The target was FapA, a FruA-associating protein from Cystobacterineae. Its site was a largely helical surface, where aromatic and aliphatic side chains lay among charged ones, next to an N-terminal loop.

Target sequence: MNQVEPTPQVAGWLRMRASQWLTTAQKDFNAALFARDGSEASFDRYADARSELDSAEAWALRVSEFLAHVR

Starting antibody Fv: VH: QITLKESGPTLVKPTQTLTLTCSFSGFPLNNNDIEVGWIRQPPGKALEWLALIMADDSKFHTTSLKTRLTISKDTSKNQVVLTMTNMDPVDTATYYCARFEASKTRLGITVDIWGQGTTVTVSS VL: ELVLTQPPSVSAAPGQKVTISCSGSSSDVEDYAFSWYQQLPGTAPKLLIYDNKKRPSGIPDRFSGSKSGTSATLGITGLQTGDEADYYCGTFEFFRFDIVFGGGTELTVL

The two are predicted to dock like this:
């Protein structure tokens, strides 16, 4: 409803930022998964990394849906 | 040490074009995530973003002033230039050059370094 | 257009705690990151908080940030007279590529 058609520059920037966040979040999640050692600290890092990955995936979907509808 | 310094006229007449220059130094060699731009503040009022230019020369302007604003950079001089046409007394403000940073912010752009500002008065 | 609303002023005694709110006019801000800026009298603003709650190097931990729904909050504990300043929230409206600031809050330490 309040969507505005982005310029090609804005659309490109949106895709790039979503991709960068998702790539970093996936890498950090995999590292945290591998580093689990049973400690509370390693559990907290894993939980944080999982939450970050979930957020990055949700945002990537939001951007994709937005760009698909602004034709 | 990172520095941003604004230069340009302090007094312009209505209808004139304002040109402001931001000179900067001390930025890291990696400029891919560093954007430089402009924010203004009328006396006693809130901050208003005007424009920014990215390392890849992409340019963005606040919608309400887009037809009046031009932003460019001269990498050989480490300068960013803002031009604003058809100045009016309501444009009297302190104009800040600023570094905008996306690399520290997962979901946005933050203004992480501000120049000291230059006050521009628009009066007959 | 997105508007960020802040109280015009807040005050508290030295040593006390104060909070400053920043309310977004659109539910879209639930997904956005907020930043906070301090502007001491006669000076340029300075970044205090980014990504809702993170502090840049050099910002003491008595400054904190949080976000719930469409509202962000800056907390300041152990108030000092040097904290008297204007405080602005800011966010980035992704789909319009627009950097938006709140109207500002004047903090007085009495």
């Amino acid at each position: 409803m309040n969507q505005v058609e982005p310029t090609p520059q804005v659309a490109g920037w949106l895709r790039m930022r979503a991709s960068q966040w998702l790539t970093t979040a996936q890498k950090d999640f995999n590292a945290a998964l591998f580093a689990r050692d049973g400690s509370e600290a390693s559990f907290d890092r894993y939980a944080d990394a999982r939450s970050e990955l979930d957020s990055a995936e949700a945002w990537a979907l939001r951007v994709s849906e937005f760009l698909a509808h602004v034709r | 040490q990172i520095t941003l310094k604004e230069s340009g006229p302090t007094l312009v007449k209505p209808t004139q074009t304002l040109t402001l220059t931001c000179s900067f130094s001390g930025f890291p060699l990696n400029n891919n995530d560093i954007e430089v731009g402009w924010i203004r503040q009328p006396p006693g009022k809130a901050l208003e973003w005007l424009a920014l230019i990215m390392a890849d020369d992409s340019k963005f302007h606040t919608t309400s002033l887009k037809t009046r604003l031009t932003i460019s950079k001269d990498t050989s001089k480490n300068q960013v230039v803002l031009t604003m046409t058809n100045m009016d007394p309501v444009d009297t403000a302190t104009y800040y050059c600023a570094r905008f940073e996306a690399s520290k912010t997962r979901l946005g752009i933050t203004v992480d370094i501000w120049g000291q500002g230059t006050t521009v008065t628009v009066s007959s | 257009e997105l508007v960020l609303t802040q109280p015009p002023s807040v005050s508290a005694a030295p040593g006390q705690k104060v909070t400053i709110s920043c309310s977004g006019s659109s539910s879209d801000v639930e997904d956005y990151a907020f930043s906070w800026y301090q502007q001491l009298p006669g000076t340029a603003p300075k970044l205090l908080i980014y990504d809702n709650k993170k502090r840049p190097s050099g910002i003491p931990d008595r400054f904190s940030g949080s976000k719930s729904g469409t509202s962000a909050t800056l907390g300041i504990t152990g108030l000092q007279t040097g904290d008297e300043a204007d405080y602005y929230c800011g966010t980035f409206e992704f789909f319009r590529f627009d950097i938006v600031f709140g109207g500002g809050t004047e903090l007085t330490v009495l």

Everything said here about binding, structures and outcomes alike, was computed rather than measured. Binder residues are marked HC for the heavy chain or LC for the light chain, and unmarked residues belong to the target. Numbering is sequential along each chain and follows no antibody scheme. Each candidate was built on the current lead, initially the starting Fv, and compared with it.

## Candidate 1

We began with HC F60S + LC F95V. HC F60, in CDR-H2, rested against the target's Q9 and V10, while LC F95, in CDR-L3, met L14, W59 and F66. The predicted interaction lost strength against the current lead, which stayed in place.

The complex could not be modelled reliably. Losing aromatic surface plausibly hurt, but neither replacement could be singled out.

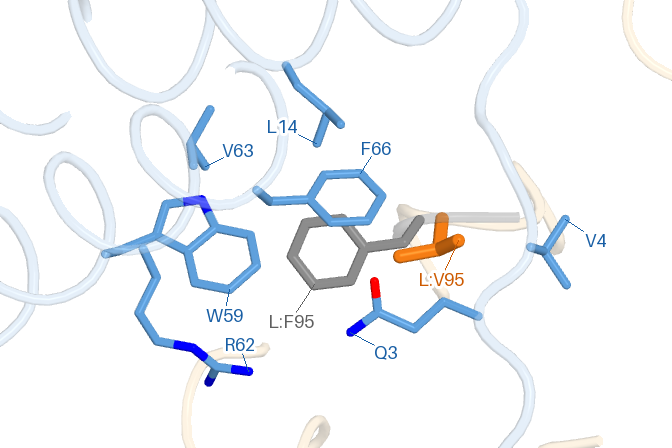
LC F95V is shown with the old side chain gray, the new one orange and target residues, including L14, W59 and F66, blue. In every panel, a dashed line is a polar contact in that particular model; the text counts only contacts that most of the models share.

## Candidate 2

Next came HC E35A + LC F94P. The CDR-H1 glutamate had no lasting target contact, and the CDR-L3 phenylalanine touched W13, L14 and W59. This variant was predicted to bind more avidly, and both replacements were carried forward.

The alanine also made no stable contact, the proline touched only W59, and HC L107 now reached R17. Proline may have stiffened the loop favorably, or removing the acid may have helped indirectly.

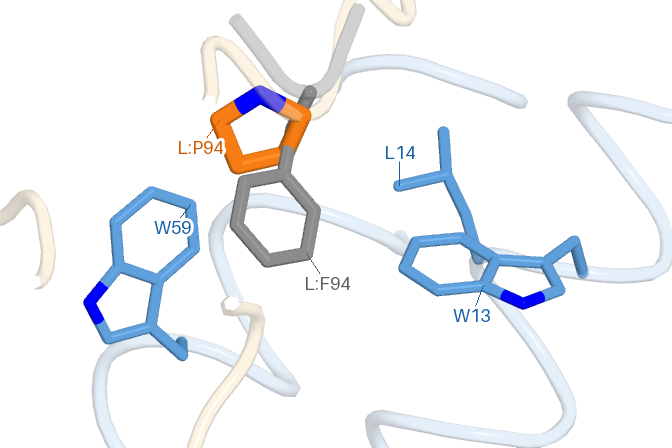
LC F94P is shown beside target W13, L14 and W59.

## Candidate 3

HC F60Y + LC R96N changed the ring lying against Q9 and V10 and a CDR-L3 arginine that now only grazed N2 and Q3. The prediction was affinity-neutral, so the current lead stood.

Tyrosine kept the packing and hydrogen-bonded to Q9, as did the HC K59 backbone, while asparagine brushed V4. HC T105 traded its backbone hydrogen bond to W21 for packing, so gains and losses may have cancelled.

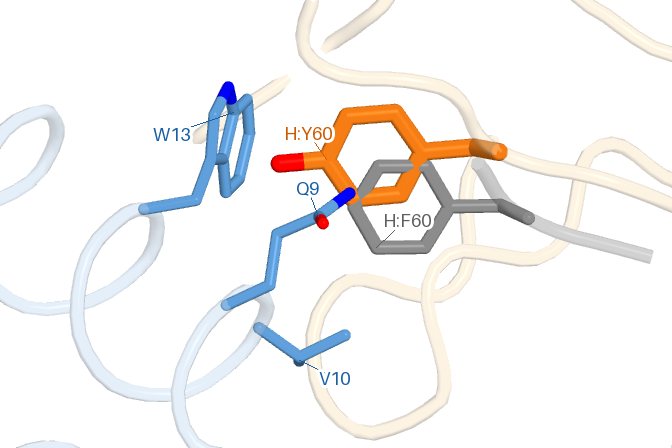
HC F60Y appears with target Q9, V10 and W13.

## Candidate 4

HC F60Q + HC L107Q replaced that same ring and the CDR-H3 leucine lying against R17, W21 and W59. Compared with the current lead, computed binding came out equivalent, and neither replacement was kept.

HC Q60 only skimmed T7 and V10. HC Q107 preserved the leucine's contacts and hydrogen-bonded to the R17 backbone. That perhaps offset LC Y32 leaving W59 and HC K104 nearing the like-charged R17.

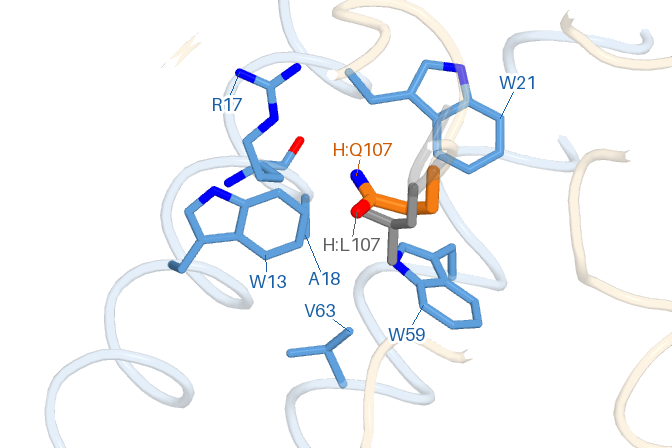
HC L107Q is drawn among target R17, W21 and W59.

## Candidate 5

LC E30K reversed the charge of a CDR-L1 residue that had no persistent target contact. This form was predicted to grip the target about as tightly as the current lead and was not adopted.

Lysine found no partner either, suggesting that the position lay too far out for its charge to matter.

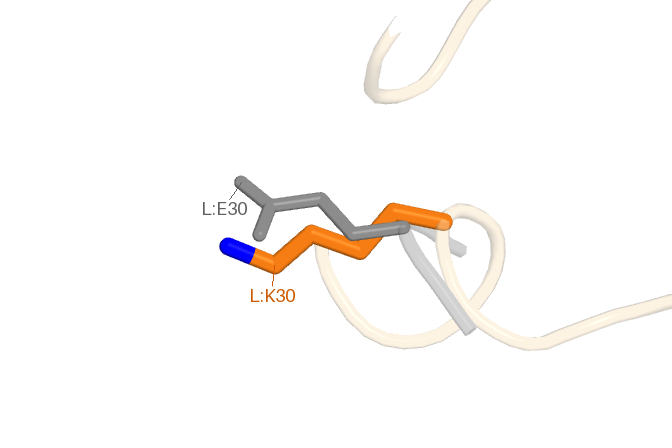
LC E30K is shown with no target residue near enough to draw.

## Candidate 6

LC R96E reversed another charge, at the arginine grazing N2 and Q3. The modelled interaction kept roughly the strength of the current lead, which was retained.

Glutamate settled against V4. With positive, neutral and negative side chains all tolerated, this position seemed to contribute little.

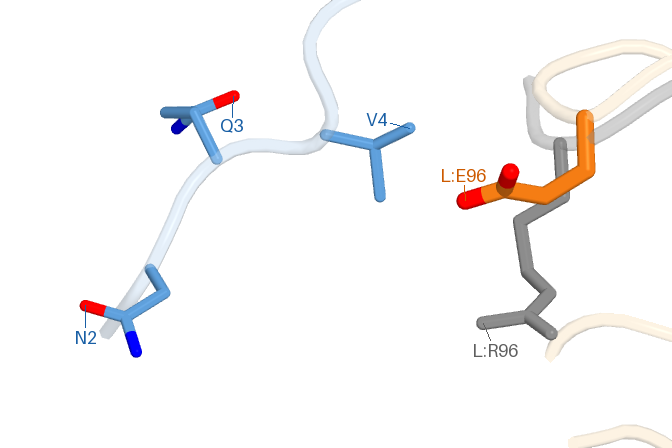
LC R96E appears beside target N2, Q3 and V4.

## Candidate 7

In HC R106H + LC F97V, the CDR-H3 arginine had leaned on W21 and formed a salt bridge with E52, and the CDR-L3 phenylalanine had touched V10 and W13. The variant was expected to bind about as well as the current lead and was set aside.

Histidine kept only W21, and valine scarcely reached V10. HC F60 shifted from Q9 to W13 and HC L107 gained A18, which may have compensated.

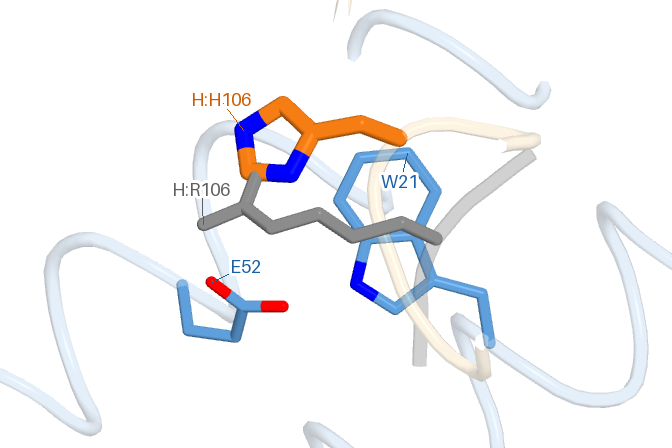
HC R106H is shown with target W21 and E52.

## Candidate 8

HC M54E put an acid in place of the CDR-H2 methionine resting on W13. It was predicted to be affinity-enhancing, and this candidate became the current lead.

Glutamate hydrogen-bonded to W13, and HC F60 gained packing against that same residue. Tryptophan is mostly hydrophobic, but its indole NH is a hydrogen-bond donor, and giving it an acceptor probably explained the gain. Here the credit belonged to a single replacement.

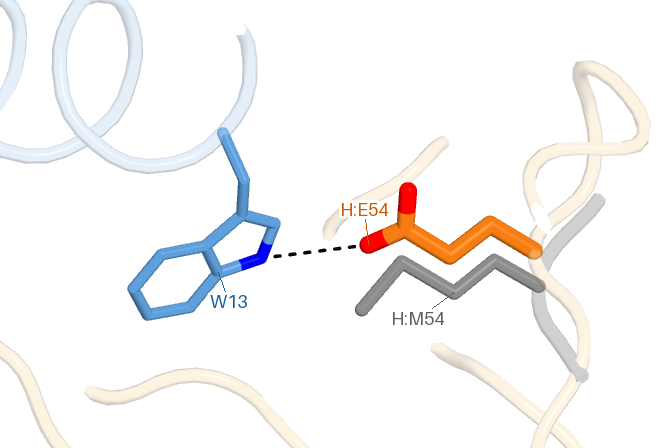
HC M54E is drawn next to target W13.

## Candidate 9

HC A102W + HC L107M altered CDR-H3, where the alanine lightly touched W13 and R17 and the leucine met R17, W21 and W59. Against the current lead, computed binding came out worse, and the pair was dropped.

Tryptophan lay against W13 and R17, but methionine held only W59. HC I109 lost W13, LC D31 lost its packing on W59, and the HC T105 backbone bond to W21 disappeared. The bulky ring may have displaced the loop.

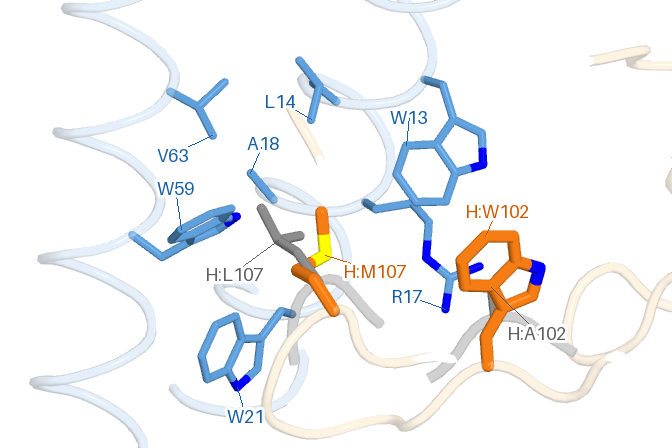
HC A102W + HC L107M appears among target W13, R17, W21 and W59.

## Candidate 10

HC G108D + HC I109V changed neighbors in CDR-H3, a glycine that grazed W13 and an isoleucine that packed against it. This form was predicted to grip the target more tightly, and both replacements entered the current lead.

Their own contacts were essentially unchanged, but the HC A102 backbone gained a hydrogen bond to R17. The benefit may have come from loop shape, though it could not be assigned to either replacement.

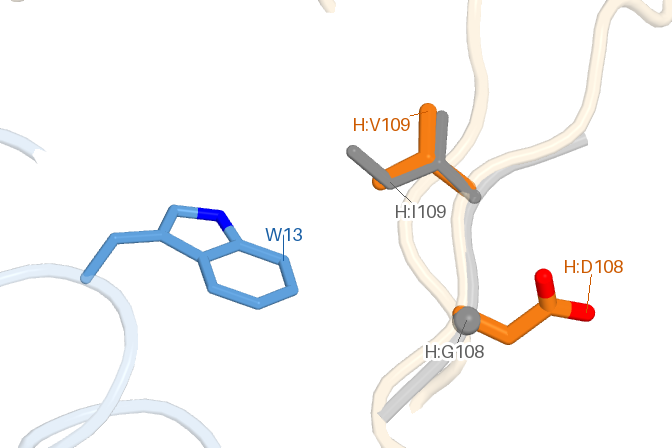
HC G108D + HC I109V is shown beside target W13.

## Candidate 11

HC A102Y + HC K104W placed aromatics at that backbone-bonded alanine and at a CDR-H3 lysine brushing R17 and W21. The predicted interaction lost a great deal of strength, and the current lead stood.

Tyrosine met W13 and R17, and tryptophan reached T24. However, HC S103 lost its backbone bond to R17 and HC V109 left W13, again suggesting that bulk had pushed the loop out of position.

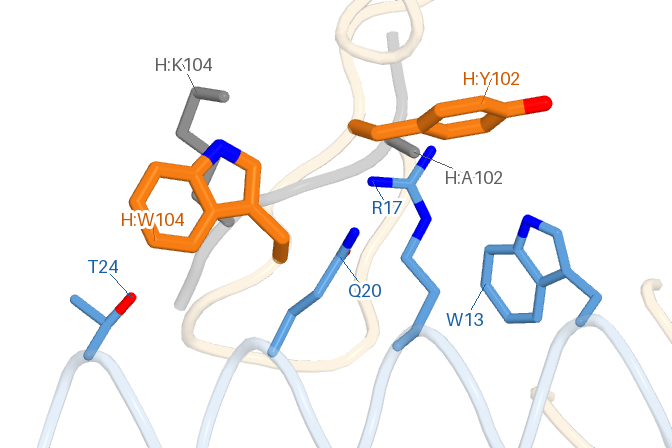
HC A102Y + HC K104W is drawn with target W13, R17, Q20 and T24.

## Candidate 12

HC R106Y + LC F95L replaced an arginine that by now only rested on W21 and a phenylalanine nestled among L14, W59, R62, V63 and F66. The variant was expected to bind less avidly and was not kept.

Tyrosine retained W21, but leucine reached only L14 and F66, and the HC A102 bond to R17 was lost. Poorer filling around LC position 95 seemed the likelier cause.

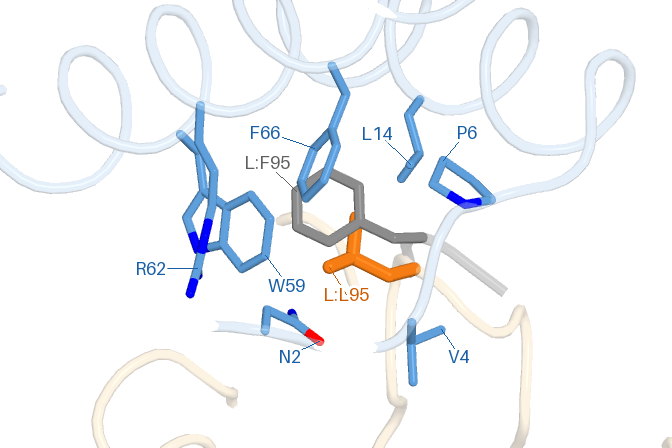
LC F95L appears among target L14, W59, R62 and F66.

## Candidate 13

HC K104R + HC T105R changed the lysine skimming R17 and W21 and the adjacent threonine, whose backbone hydrogen-bonded to W21. The pair was predicted to be affinity-neutral, leaving the current lead unchanged.

Those contacts survived, and HC R105 added a salt bridge to D28, while LC D31 lost packing against R62. Exposed salt bridges often barely repay the cost of shedding water, which may have applied here.

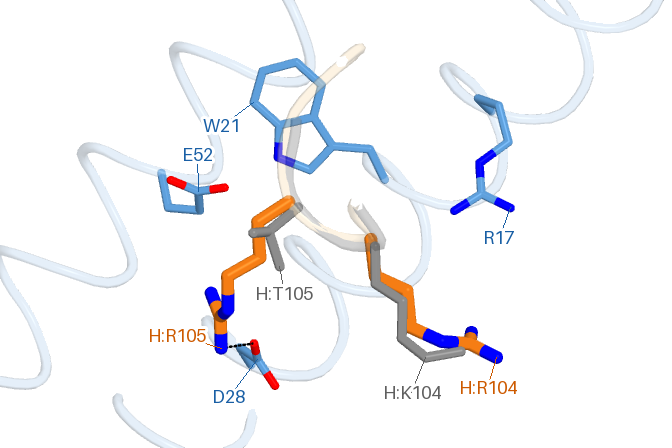
HC K104R + HC T105R is shown with target R17, W21 and D28.

## Candidate 14

HC D33E + LC F95I lengthened a CDR-H1 aspartate salt-bridged to R17 and replaced the ring among L14, W59, R62, V63 and F66. Computed binding was worse than for the current lead, so neither was retained.

Glutamate merely grazed R17 and Q20, and isoleucine touched only P6 and F66. The broken salt bridge, the reduced packing or both could have been responsible.

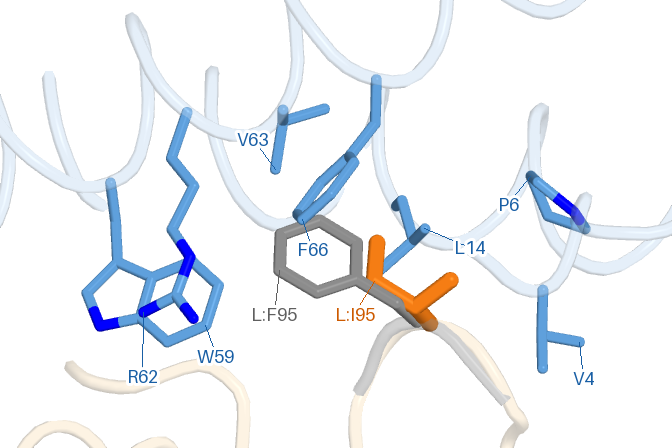
LC F95I is drawn with target P6, L14, W59 and F66.

## Candidate 15

In HC F60L + HC K104I, the phenylalanine had covered Q9, V10 and W13, and the lysine had lightly touched R17 and W21. This form was predicted to grip far less tightly and was discarded.

Leucine hardly reached V10, and isoleucine lay against Q20. Because glutamine had earlier been tolerated at HC position 60, suspicion fell partly on losing the lysine, although its sparse contacts did not explain so large a drop.

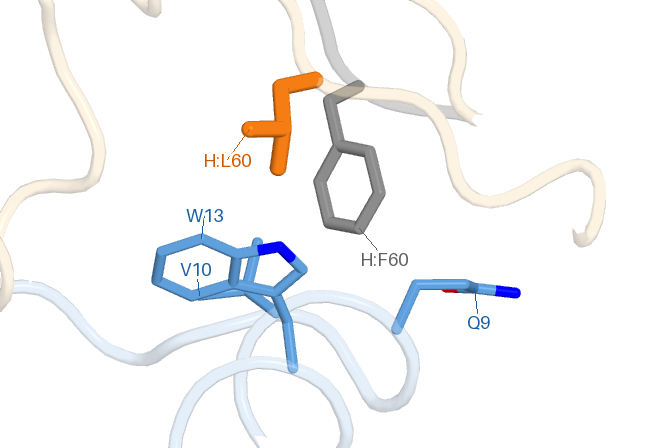
HC F60L appears beside target Q9, V10 and W13.

## Candidate 16

HC K104F + LC P94L replaced the same lysine near R17 and W21 and the proline resting on W59. The modelled interaction weakened greatly against the current lead, which stayed.

Phenylalanine reached T24 and leucine touched L14 and W59, but LC Y32 lost W59 and LC F95 lost V63. Despite new backbone bonds to R17 and Q9 elsewhere, either loop may have lost a favorable shape.

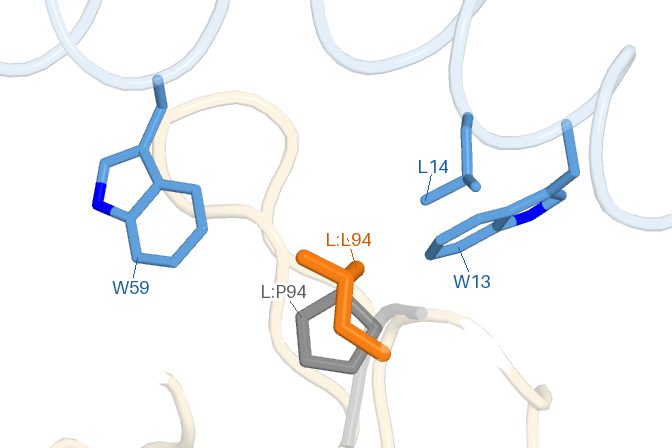
LC P94L is shown with target W13, L14 and W59.

## Candidate 17

LC D31S + LC F97N changed a CDR-L1 aspartate, which packed against W59 and R62 and salt-bridged to the latter, and the ring touching V10 and W13. The prediction was strongly affinity-reducing, and the pair was dropped.

Serine kept W59 but offered R62 only a hydrogen bond, while asparagine kept only V10. Since valine had been tolerated at LC position 97, the lost charge pairing seemed the likelier cause.

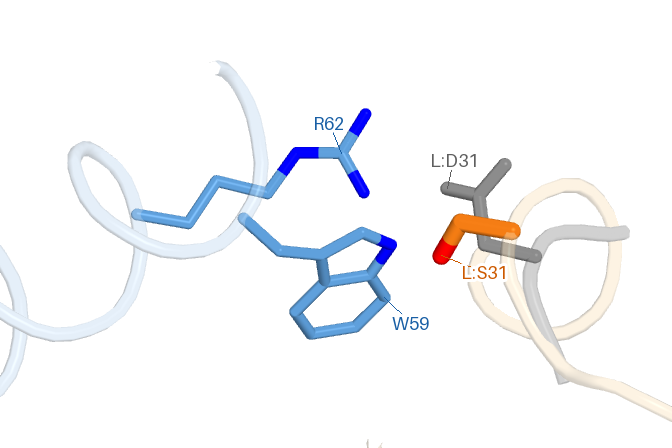
LC D31S is drawn beside target W59 and R62.

## Candidate 18

LC D31N + LC F97L revisited the aspartate paired with R62 and the ring on V10 and W13. Against the current lead, computed binding came out far worse, and neither replacement was kept.

Both new residues preserved the packing, and asparagine hydrogen-bonded to R62 and, through its backbone, to W59. Yet the salt bridge was gone, again implicating the charge. The HC A102 and HC S103 bonds to R17 also vanished, as did HC F60's contact with V10.

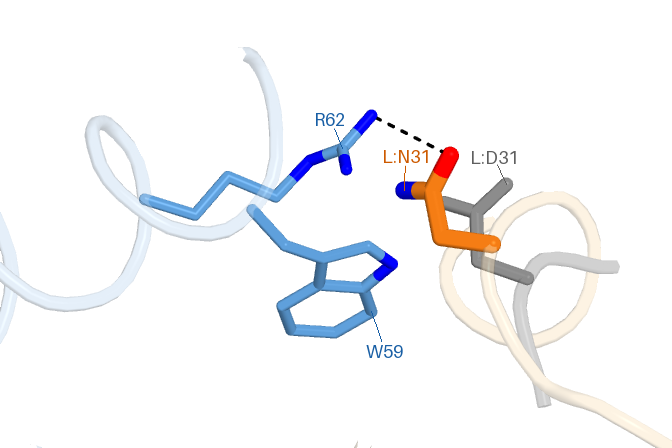
LC D31N appears with target W59 and R62.

## What the predictions favored

The best design overall was candidate 10, carrying HC E35A + HC M54E + HC G108D + HC I109V + LC F94P. Its predicted binding was far better than that of the starting Fv, with moderate confidence in the modelled interface.

Final sequence: VH: QITLKESGPTLVKPTQTLTLTCSFSGFPLNNNDIAVGWIRQPPGKALEWLALIEADDSKFHTTSLKTRLTISKDTSKNQVVLTMTNMDPVDTATYYCARFEASKTRLDVTVDIWGQGTTVTVSS VL: ELVLTQPPSVSAAPGQKVTISCSGSSSDVEDYAFSWYQQLPGTAPKLLIYDNKKRPSGIPDRFSGSKSGTSATLGITGLQTGDEADYYCGTFEPFRFDIVFGGGTELTVL

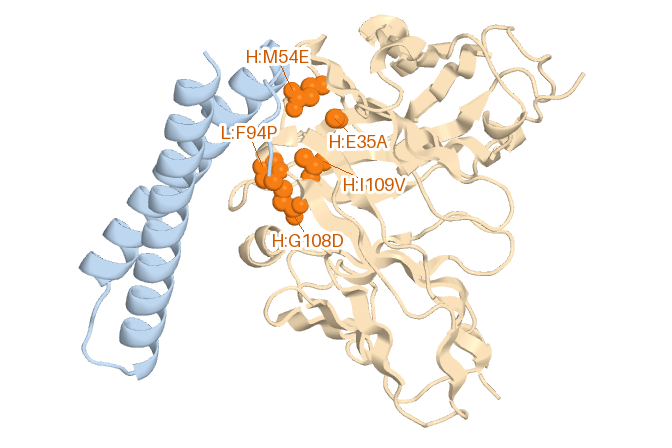
The whole final complex shows the target in pale blue, the binder in pale orange and side chains differing from the start as orange spheres.

The predictions favored a hydrophobic center with well-placed acids. The center called for phenylalanine at LC 95, reaching across L14, W59, V63 and F66, and a side chain at HC 107 spanning R17, W21 and W59, as leucine and glutamine both did. HC F60, HC V109, LC F92 and LC F97 surrounded W13, while LC P94 and LC Y32 met W59. Among the acids, HC E54 hydrogen-bonded to W13, HC D33 paired with R17, and LC D31 paired with R62. Only HC E54 had its benefit isolated, so the other preferences were inferred from paired replacements or from contacts alone.

The predictions also favored a small HC 102 and a basic HC 104, in a loop whose backbone bonded to R17 and W21, whereas LC 30 and LC 96 tolerated charge reversal. The changes to avoid appeared to be aromatics at HC 102, hydrophobic residues at HC 104, smaller aliphatics at LC 95 and removal of the negative charge at LC 31.